Tuning a minibinder against a bacterial P-II nitrogen regulator

The starting design is a 63-residue minibinder with three helices, modelled with its first and third helices lying against the target, a bacterial P-II family nitrogen regulator.

Target sequence: MKLIVAIIRPHRLEEVRRTLNEIGVGGMTVSEVRGAGRQKGQVERYRGSEYTVDLLAKCKLEVAVPDELCEEAVGAISRGASTGEIGDGKIFILPLEDAVRIRTGERGGDSL

Starting design: NDYEDFYGSLITKGYIAKQAGKKDEVKKIYKILKEAIKEHEKDKFLSEEFLKGLRANVKYLSQ

A model of the two together, with the target as the first chain:
Amino acid sequence: MKLIVAIIRPHRLEEVRRTLNEIGVGGMTVSEVRGAGRQKGQVERYRGSEYTVDLLAKCKLEVAVPDELCEEAVGAISRGASTGEIGDGKIFILPLEDAVRIRTGERGGDSL
Amino acid sequence: NDYEDFYGSLITKGYIAKQAGKKDEVKKIYKILKEAIKEHEKDKFLSEEFLKGLRANVKYLSQ
Repeated sequence: MKLIVAIIRPHRLEEVRRTLNEIGVGGMTVSEVRGAGRQKGQVERYRGSEYTVDLLAKCKLEVAVPDELCEEAVGAISRGASTGEIGDGKIFILPLEDAVRIRTGERGGDSL
Repeated sequence: NDYEDFYGSLITKGYIAKQAGKKDEVKKIYKILKEAIKEHEKDKFLSEEFLKGLRANVKYLSQ
């Protein structure tokens, strides 16, 4: 098994979700992150909005896949996330020793 | 572009709210994103590439 961690532009989220779904990968976890080395964090209140947001935030995806699906999933994320510009992000591929579904106790590929 | 960073951050917050089942928050967010699309039609301020992604995300969040 592999854990795929992708840092992408937020507006590419739906395209990545769609390309992953096309290969049968439907489960992904989404969180906000920041690039530490290129960011001066500013929290601005945008006029006419009740949201105060970090203008330099990126999106992190986490997807667990079987080994045999990993290359296809990386390709799907790459296609969905790419704009061709500097700052499109990165994909990290980590070995995943095991996974357990909390509700059922299913392990490994059966838990995915 | 500061506008793209702002609306990009809201897209991510919308997905997080949707995963948490916070339907009222998702609705508030996608309405802000829809309004950004309308404002762009009046006075262009988003790149074509960003606008395409924004439209796709609004469609998903509104479901």

Every structure and every shift in binding here comes from computation, not experiment.

The binder's first helix crosses a target strand carrying Val30 and Glu32. Its third helix follows a helical stretch of the target from His11 to Arg17, while its second reaches the target's Glu50 and Tyr51. Each design makes substitutions in the best binder so far, called the template.

Binder Ser9 hydrogen-bonds to target Glu32. Binder Glu49 hydrogen-bonds to target His11, forms a salt bridge with Arg12 and rests against Thr83. What verdict would you give S9M with E49G?

Prediction: Unfavourable; binding goes down. Met9 meets target Val53 and contacts appear with target Val43, Tyr46 and Tyr51, but Gly49 hardly reaches His11. The added packing probably cannot repay the lost polar bonds.

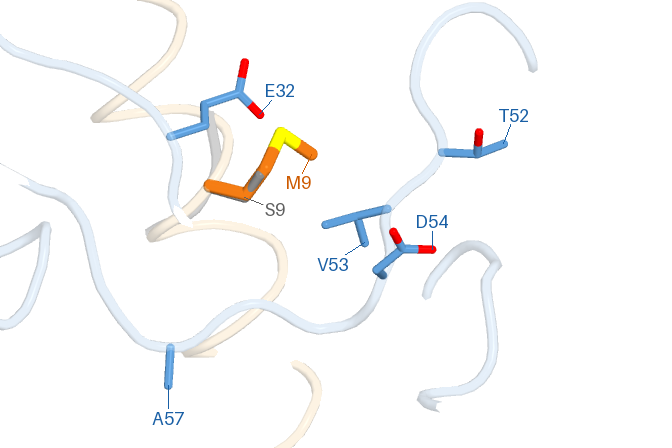
S9M near target Glu32 and Val53, with the old side chain gray, the new one orange and target residues blue. The close-ups each come from a single predicted structure, whose polar contacts are dashed; only those that persist from model to model count as bonds in the text.

Binder Tyr3 has no steady contact. Tyr15, Ala56 and Tyr60 all meet target Glu14, with Tyr15 hydrogen-bonding to it and touching target Leu13, and Tyr60 reaching target Arg17. Would Y3D, Y15F, A56L and Y60F be a gain or a loss for binding?

Prediction: Neither one, so the template stays. Asp3 engages target Arg45 and Tyr46, while Phe15 gives up the hydrogen bonds and lies against target Leu13, Arg17 and Val30. Leu56 and Phe60 keep the old partners. Gains and losses may cancel.

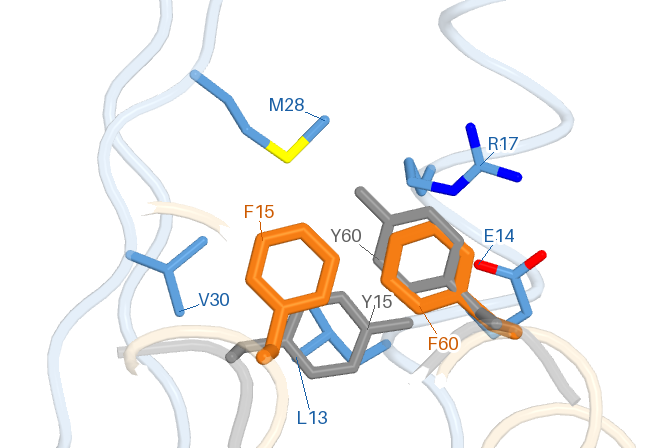
Y15F and Y60F beside target Leu13, Glu14, Arg17 and Val30.

Binder Asp5 leans on target Leu55, and Gly8 grazes target Pro10. Gln19 bonds to the target's Met28 backbone and touches Val30, while Tyr60 covers target Glu14 and Arg17. Do D5E, G8A, Q19H and Y60F give better affinity than the template has?

Prediction: No, far poorer affinity. No reliable bound structure emerges, so contacts cannot explain it. Y60F has already appeared in a neutral design, which casts suspicion on the other substitutions.

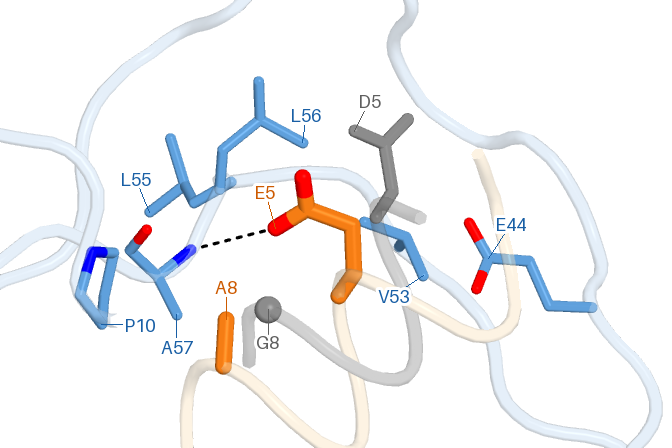
D5E and G8A with target Pro10, Leu55 and Ala57.

Binder Lys13 forms a salt bridge with target Glu32, and Glu49 sits among target His11, Arg12 and Thr83. Is binding better after K13N and E49D, or not?

Prediction: Better, yes, and this becomes the template. Asn13 only brushes Glu32, but Asp49 keeps the glutamate's partners. Binder Asp5 also gains a salt bridge to target Arg34 and a hydrogen bond to the Ala57 backbone. The shorter acid may seat the binder more snugly, though neither substitution is tested alone.

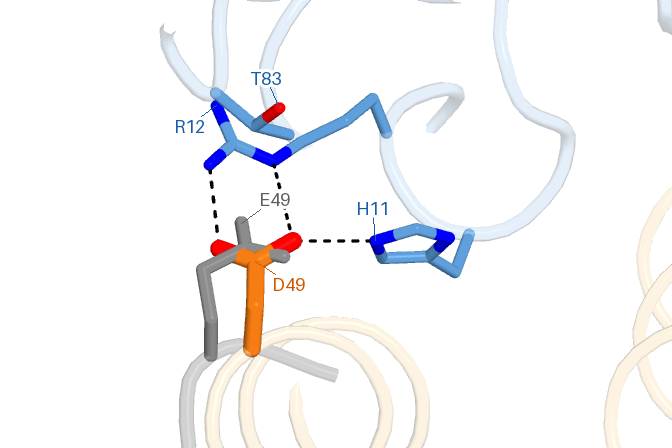
E49D beside target His11, Arg12 and Thr83.

In the binder's third helix, Gly53 and Leu54 both lie just within reach of target His11. What is your verdict on G53A with L54W?

Prediction: Unfavourable; binding drops sharply, and the binder's placement becomes uncertain. Both side chains grow, so they may crowd His11 or disturb the binder's own helix packing.

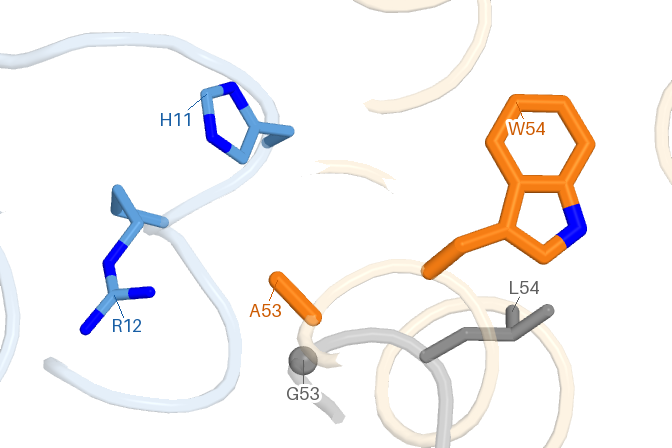
G53A and L54W near target His11 and Arg12.

Binder Ile11 rests on target His11, and Tyr15 now lies against target Leu13, Arg17, Met28 and Val30. Binder Asn57 hydrogen-bonds to the target backbone at His11 and Glu14. Would I11F, Y15F and N57S be a gain or a loss?

Prediction: A large loss, with no trustworthy complex to inspect. Serine may be too short to reproduce the asparagine's backbone bonds, and phenylalanine may fit poorly against His11.

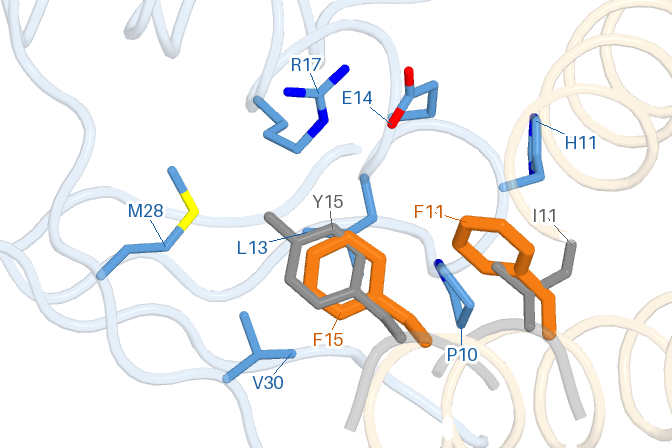
Y15F and I11F with target His11, Leu13, Arg17 and Val30.

Binder Gly8 sits at the edge of target Pro10, while Asp49 engages target His11, Arg12 and Thr83. Do G8Y and D49S improve on the template's affinity?

Prediction: No, much poorer affinity, and the binder finds no definite position. Serine cannot supply a charge for Arg12, and a tyrosine ring may not fit where glycine was.

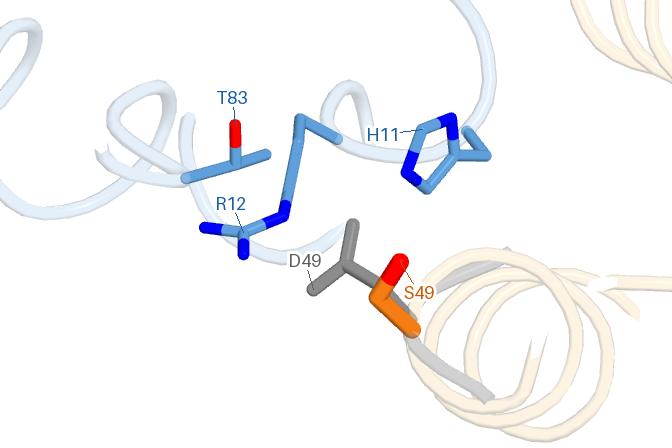
D49S beside target His11, Arg12 and Thr83.

Along the binder's third helix, Leu54 skims target His11, Asn57 bonds to the target backbone, and Tyr60 lies over target Glu14 and Arg17. Is binding better after L54I, N57D and Y60F, or not?

Prediction: Not. It is far worse, and the arrangement is unresolved. Aspartate is a plausible cause, since it lacks asparagine's hydrogen-bond donor and brings negative charge next to Glu14.

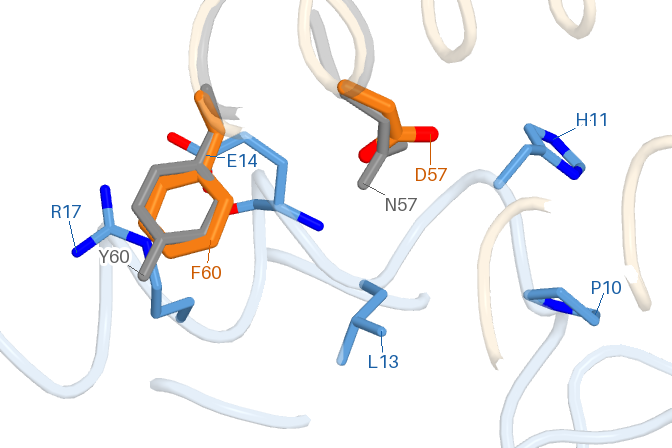
N57D and Y60F with target His11, Glu14 and Arg17.

Binder Tyr15 covers the target patch around Leu13 and Arg17, Phe50 presses on target His11, and Tyr60 meets target Glu14 and Arg17. What verdict would you give Y15K, F50L and Y60I?

Prediction: Unfavourable; binding falls steeply, leaving no dependable structure. Removing these rings together may cost too much packing, and Lys15 could be repelled by target Arg17.

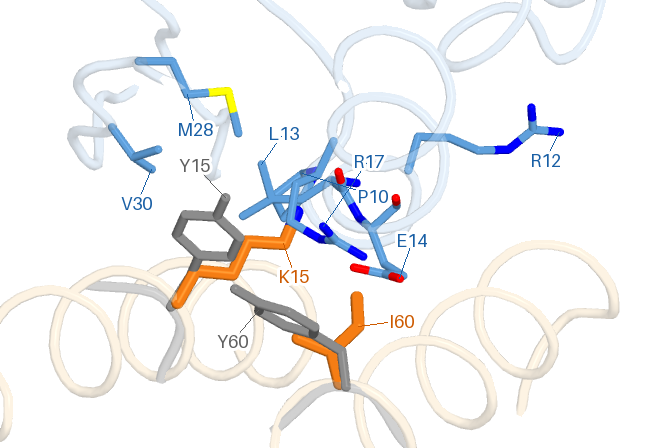
Y15K and Y60I near target Leu13, Glu14 and Arg17.

Binder Thr12 touches target Glu32 and Cys59, and Asn13 brushes that same glutamate. Tyr15 occupies the target's Leu13 patch, while Leu51 has no steady target partner. Would T12I, N13R, Y15M and L51F be a gain or a loss?

Prediction: A gain, and all four enter the template. Ile12 adds target Pro10 to its contacts, and Arg13 restores a salt bridge to Glu32. Met15 retains target Leu13 and Arg17, while Phe51 stays off the interface. Extra nonpolar packing and the charge pair probably help, but their shares cannot be separated.

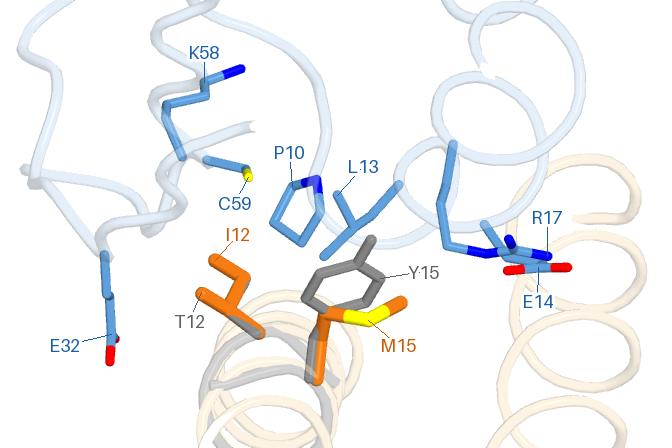
T12I and Y15M with target Pro10, Leu13, Arg17, Glu32 and Cys59.

Binder Asp5 and Arg13 pair with target Arg34 and Glu32, respectively. Ile11 touches target His11, and Asn57 holds the nearby target backbone. Do D5N, I11N, R13F and N57E give better affinity than the template has?

Prediction: No, far poorer affinity, without a credible binding geometry. The charges behind both salt bridges vanish, and Glu57 would face target Glu14, so several harms probably add up.

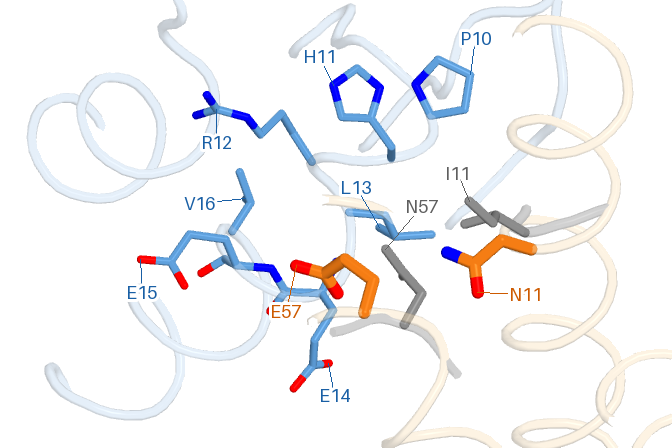
N57E and I11N near target Pro10, His11 and Glu14.

Binder Gly8 borders target Pro10, Ser9 and Arg13 bond to target Glu32, and Asp49 bonds to target His11 and Arg12. Is binding better after G8P, S9N, R13K and D49E, or not?

Prediction: Not. It is much worse, and the contacts cannot be read. Lys13 and Glu49 are both accommodated in the starting design, so likelier causes are proline distorting the first helix or Asn9 fitting badly.

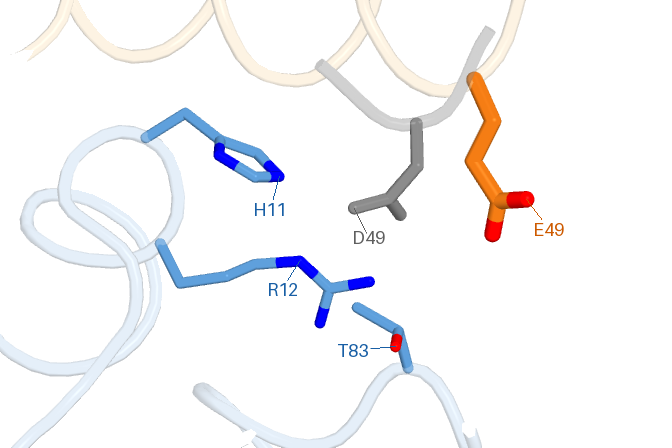
D49E beside target His11, Arg12 and Thr83.

Binder Gln19 now makes only glancing contact with target Met28 and Val30, as Ala56 does with target Glu14. What is your verdict on Q19M with A56I?

Prediction: Favourable; binding goes up, and both are carried forward. Met19 settles on Val30, Ile56 spans target Glu14 and Glu15, and binder Met15 now reaches Glu14 too. The nonpolar side chains seem to fill loose spots. Even a glutamate offers a carbon stem to lean on.

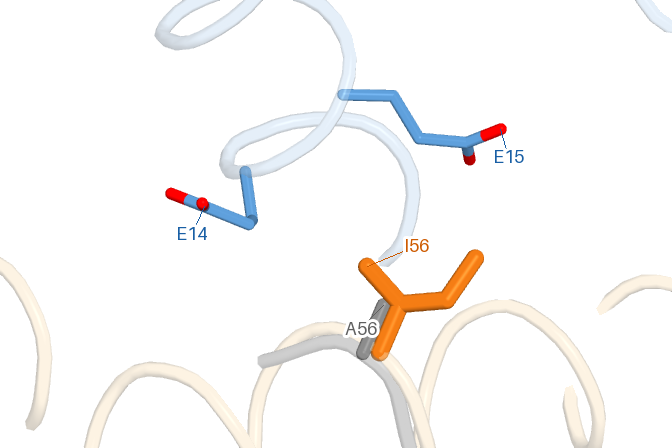
A56I beside target Glu14 and Glu15.

Binder Ser9 bonds to target Glu32, and Ile12 nestles among target Pro10, Glu32 and Cys59. Phe50 meets target His11, and Ile56 meets target Glu14 and Glu15. Would S9I, I12V, F50N and I56V be a gain or a loss?

Prediction: A large loss. Ile9 trades the hydrogen bond for contact with target Ala57, and Val56 loses Glu15. Val12 keeps the same neighbours, while Asn50 touches and hydrogen-bonds to His11. That new bond apparently cannot offset the missing serine hydroxyl and thinner packing.

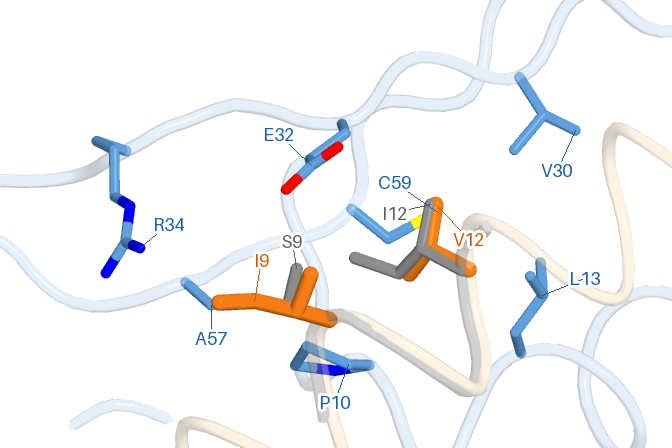
I12V and S9I with target Pro10, Glu32, Ala57 and Cys59.

Binder Asp5 holds target Arg34 and the Ala57 backbone. Ile12, Phe50 and Ile56 lie against the target around Cys59, His11 and Glu15, respectively. Do D5F, I12S, F50L and I56R improve on the template's affinity?

Prediction: No, much poorer affinity, and no convincing complex forms. Removing the acid at position 5 and shrinking the nonpolar side chain at 12 could loosen the first helix.

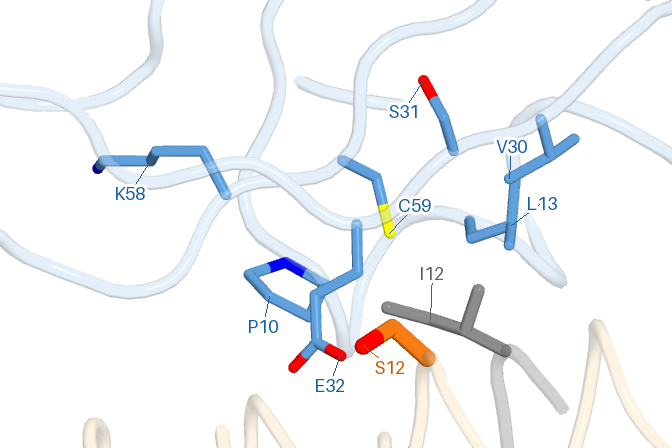
I12S among target Pro10, Glu32 and Cys59.

Binder Gly53 lightly touches target His11, and Tyr60 lies across target Glu14 and Arg17. Is binding better after G53E and Y60R, or not?

Prediction: Not. It is far worse, with the binder's position in doubt. As in the design containing G53A, there may be no room for a side chain at 53. Arg60 could also repel target Arg17.

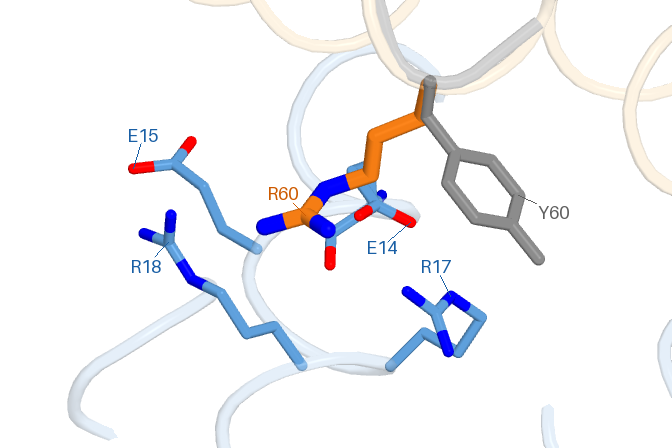
Y60R near target Glu14, Arg17 and Arg18.

Binder Ile56 rests on target Glu14 and Glu15, one helical turn from Tyr60 on target Glu14 and Arg17. What verdict would you give I56K with Y60H?

Prediction: Neutral; binding is about flat, and the template stays. Lys56 forms a salt bridge with Glu15, while His60 keeps the ring contacts and hydrogen-bonds to Arg17. Binder Met15 loses touch with Glu14. The new polar bonds may simply balance the lost packing.

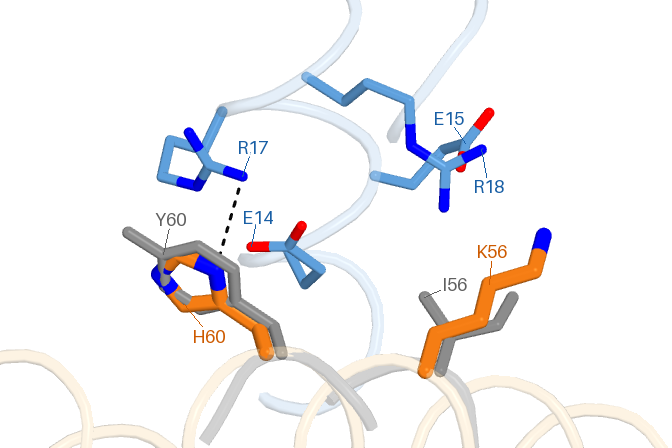
Y60H and I56K with target Glu14, Glu15 and Arg17.

The binder's Lys22 in a loop, Glu35 in the second helix and Val58 in the third make no lasting target contact. Would K22E, E35Q and V58A be a gain or a loss?

Prediction: A gain, making this the template. The new residues also stay off the interface, so contacts do not explain the result. An effect on the binder's own fold is possible.

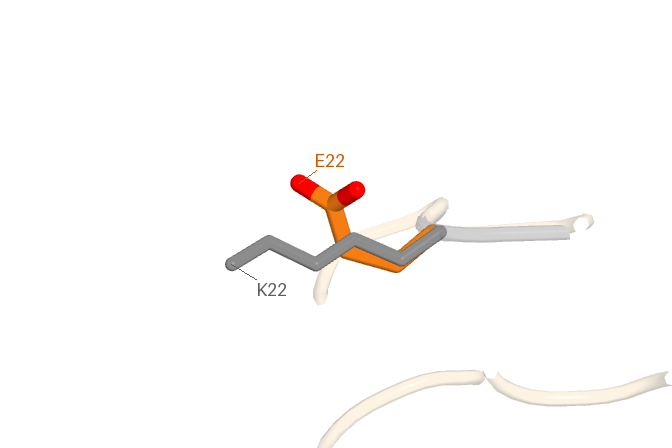
K22E, with no target residue close enough to be drawn.

Binder Ile11 and Phe50 both touch target His11, Ile16 rests on target Val30, and Asn57 bonds to the target backbone at His11 and Glu14. Do I11R, I16D, F50I and N57I give better affinity than the template has?

Prediction: No, far poorer affinity, and the binder cannot be placed reliably. Asp16 would set a charge against nonpolar Val30, and an isoleucine side chain cannot make Asn57's hydrogen bonds. Either could contribute.

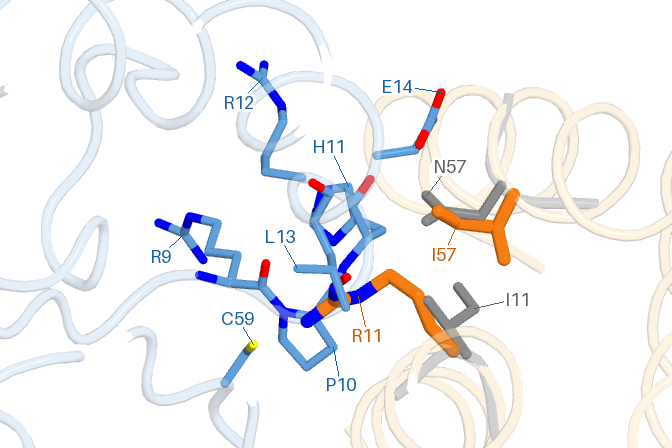
N57I and I11R near target Pro10, His11 and Glu14.

The best design overall carries T12I, K13R, Y15M, Q19M, K22E, E35Q, E49D, L51F, A56I and V58A relative to the start. It is predicted to bind far better than the starting design, through a confidently modelled interface.

Final design: NDYEDFYGSLIIRGMIAKMAGEKDEVKKIYKILKQAIKEHEKDKFLSEDFFKGLRINAKYLSQ

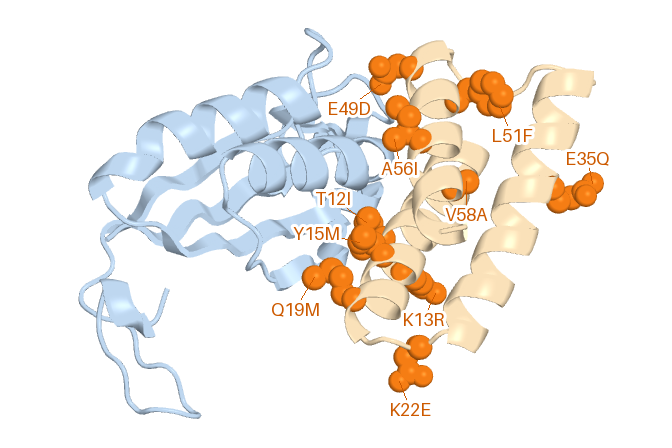
The whole final complex, with the target pale blue, the binder pale orange and side chains that differ from the start as orange spheres.

On the binder's first helix, the predictions favour an acid at 5 for target Arg34, with serine at 9 and arginine at 13 for target Glu32, although one improved design does without the charge at 13. Nonpolar side chains supply the rest: isoleucine at 11 for target His11, isoleucine at 12 for target Pro10 and Cys59, methionine at 15 for target Leu13 and Arg17, and isoleucine at 16 and methionine at 19 for target Val30.

On the third helix, they favour aspartate at 49 for target His11 and Arg12, phenylalanine at 50 against His11, and asparagine at 57 for the target backbone. Positions 56 and 60, facing target Glu14, Glu15 and Arg17, look more flexible: isoleucine or lysine can serve at 56, and several aromatic rings at 60.

The predictions argue against replacing the binder's Gly8, Gly53, Ser9, Ile11, Phe50 or Asn57, removing the acids at 5 and 49, or shrinking Ile12. Each of those changes appears only alongside others, so they are cautions rather than isolated effects.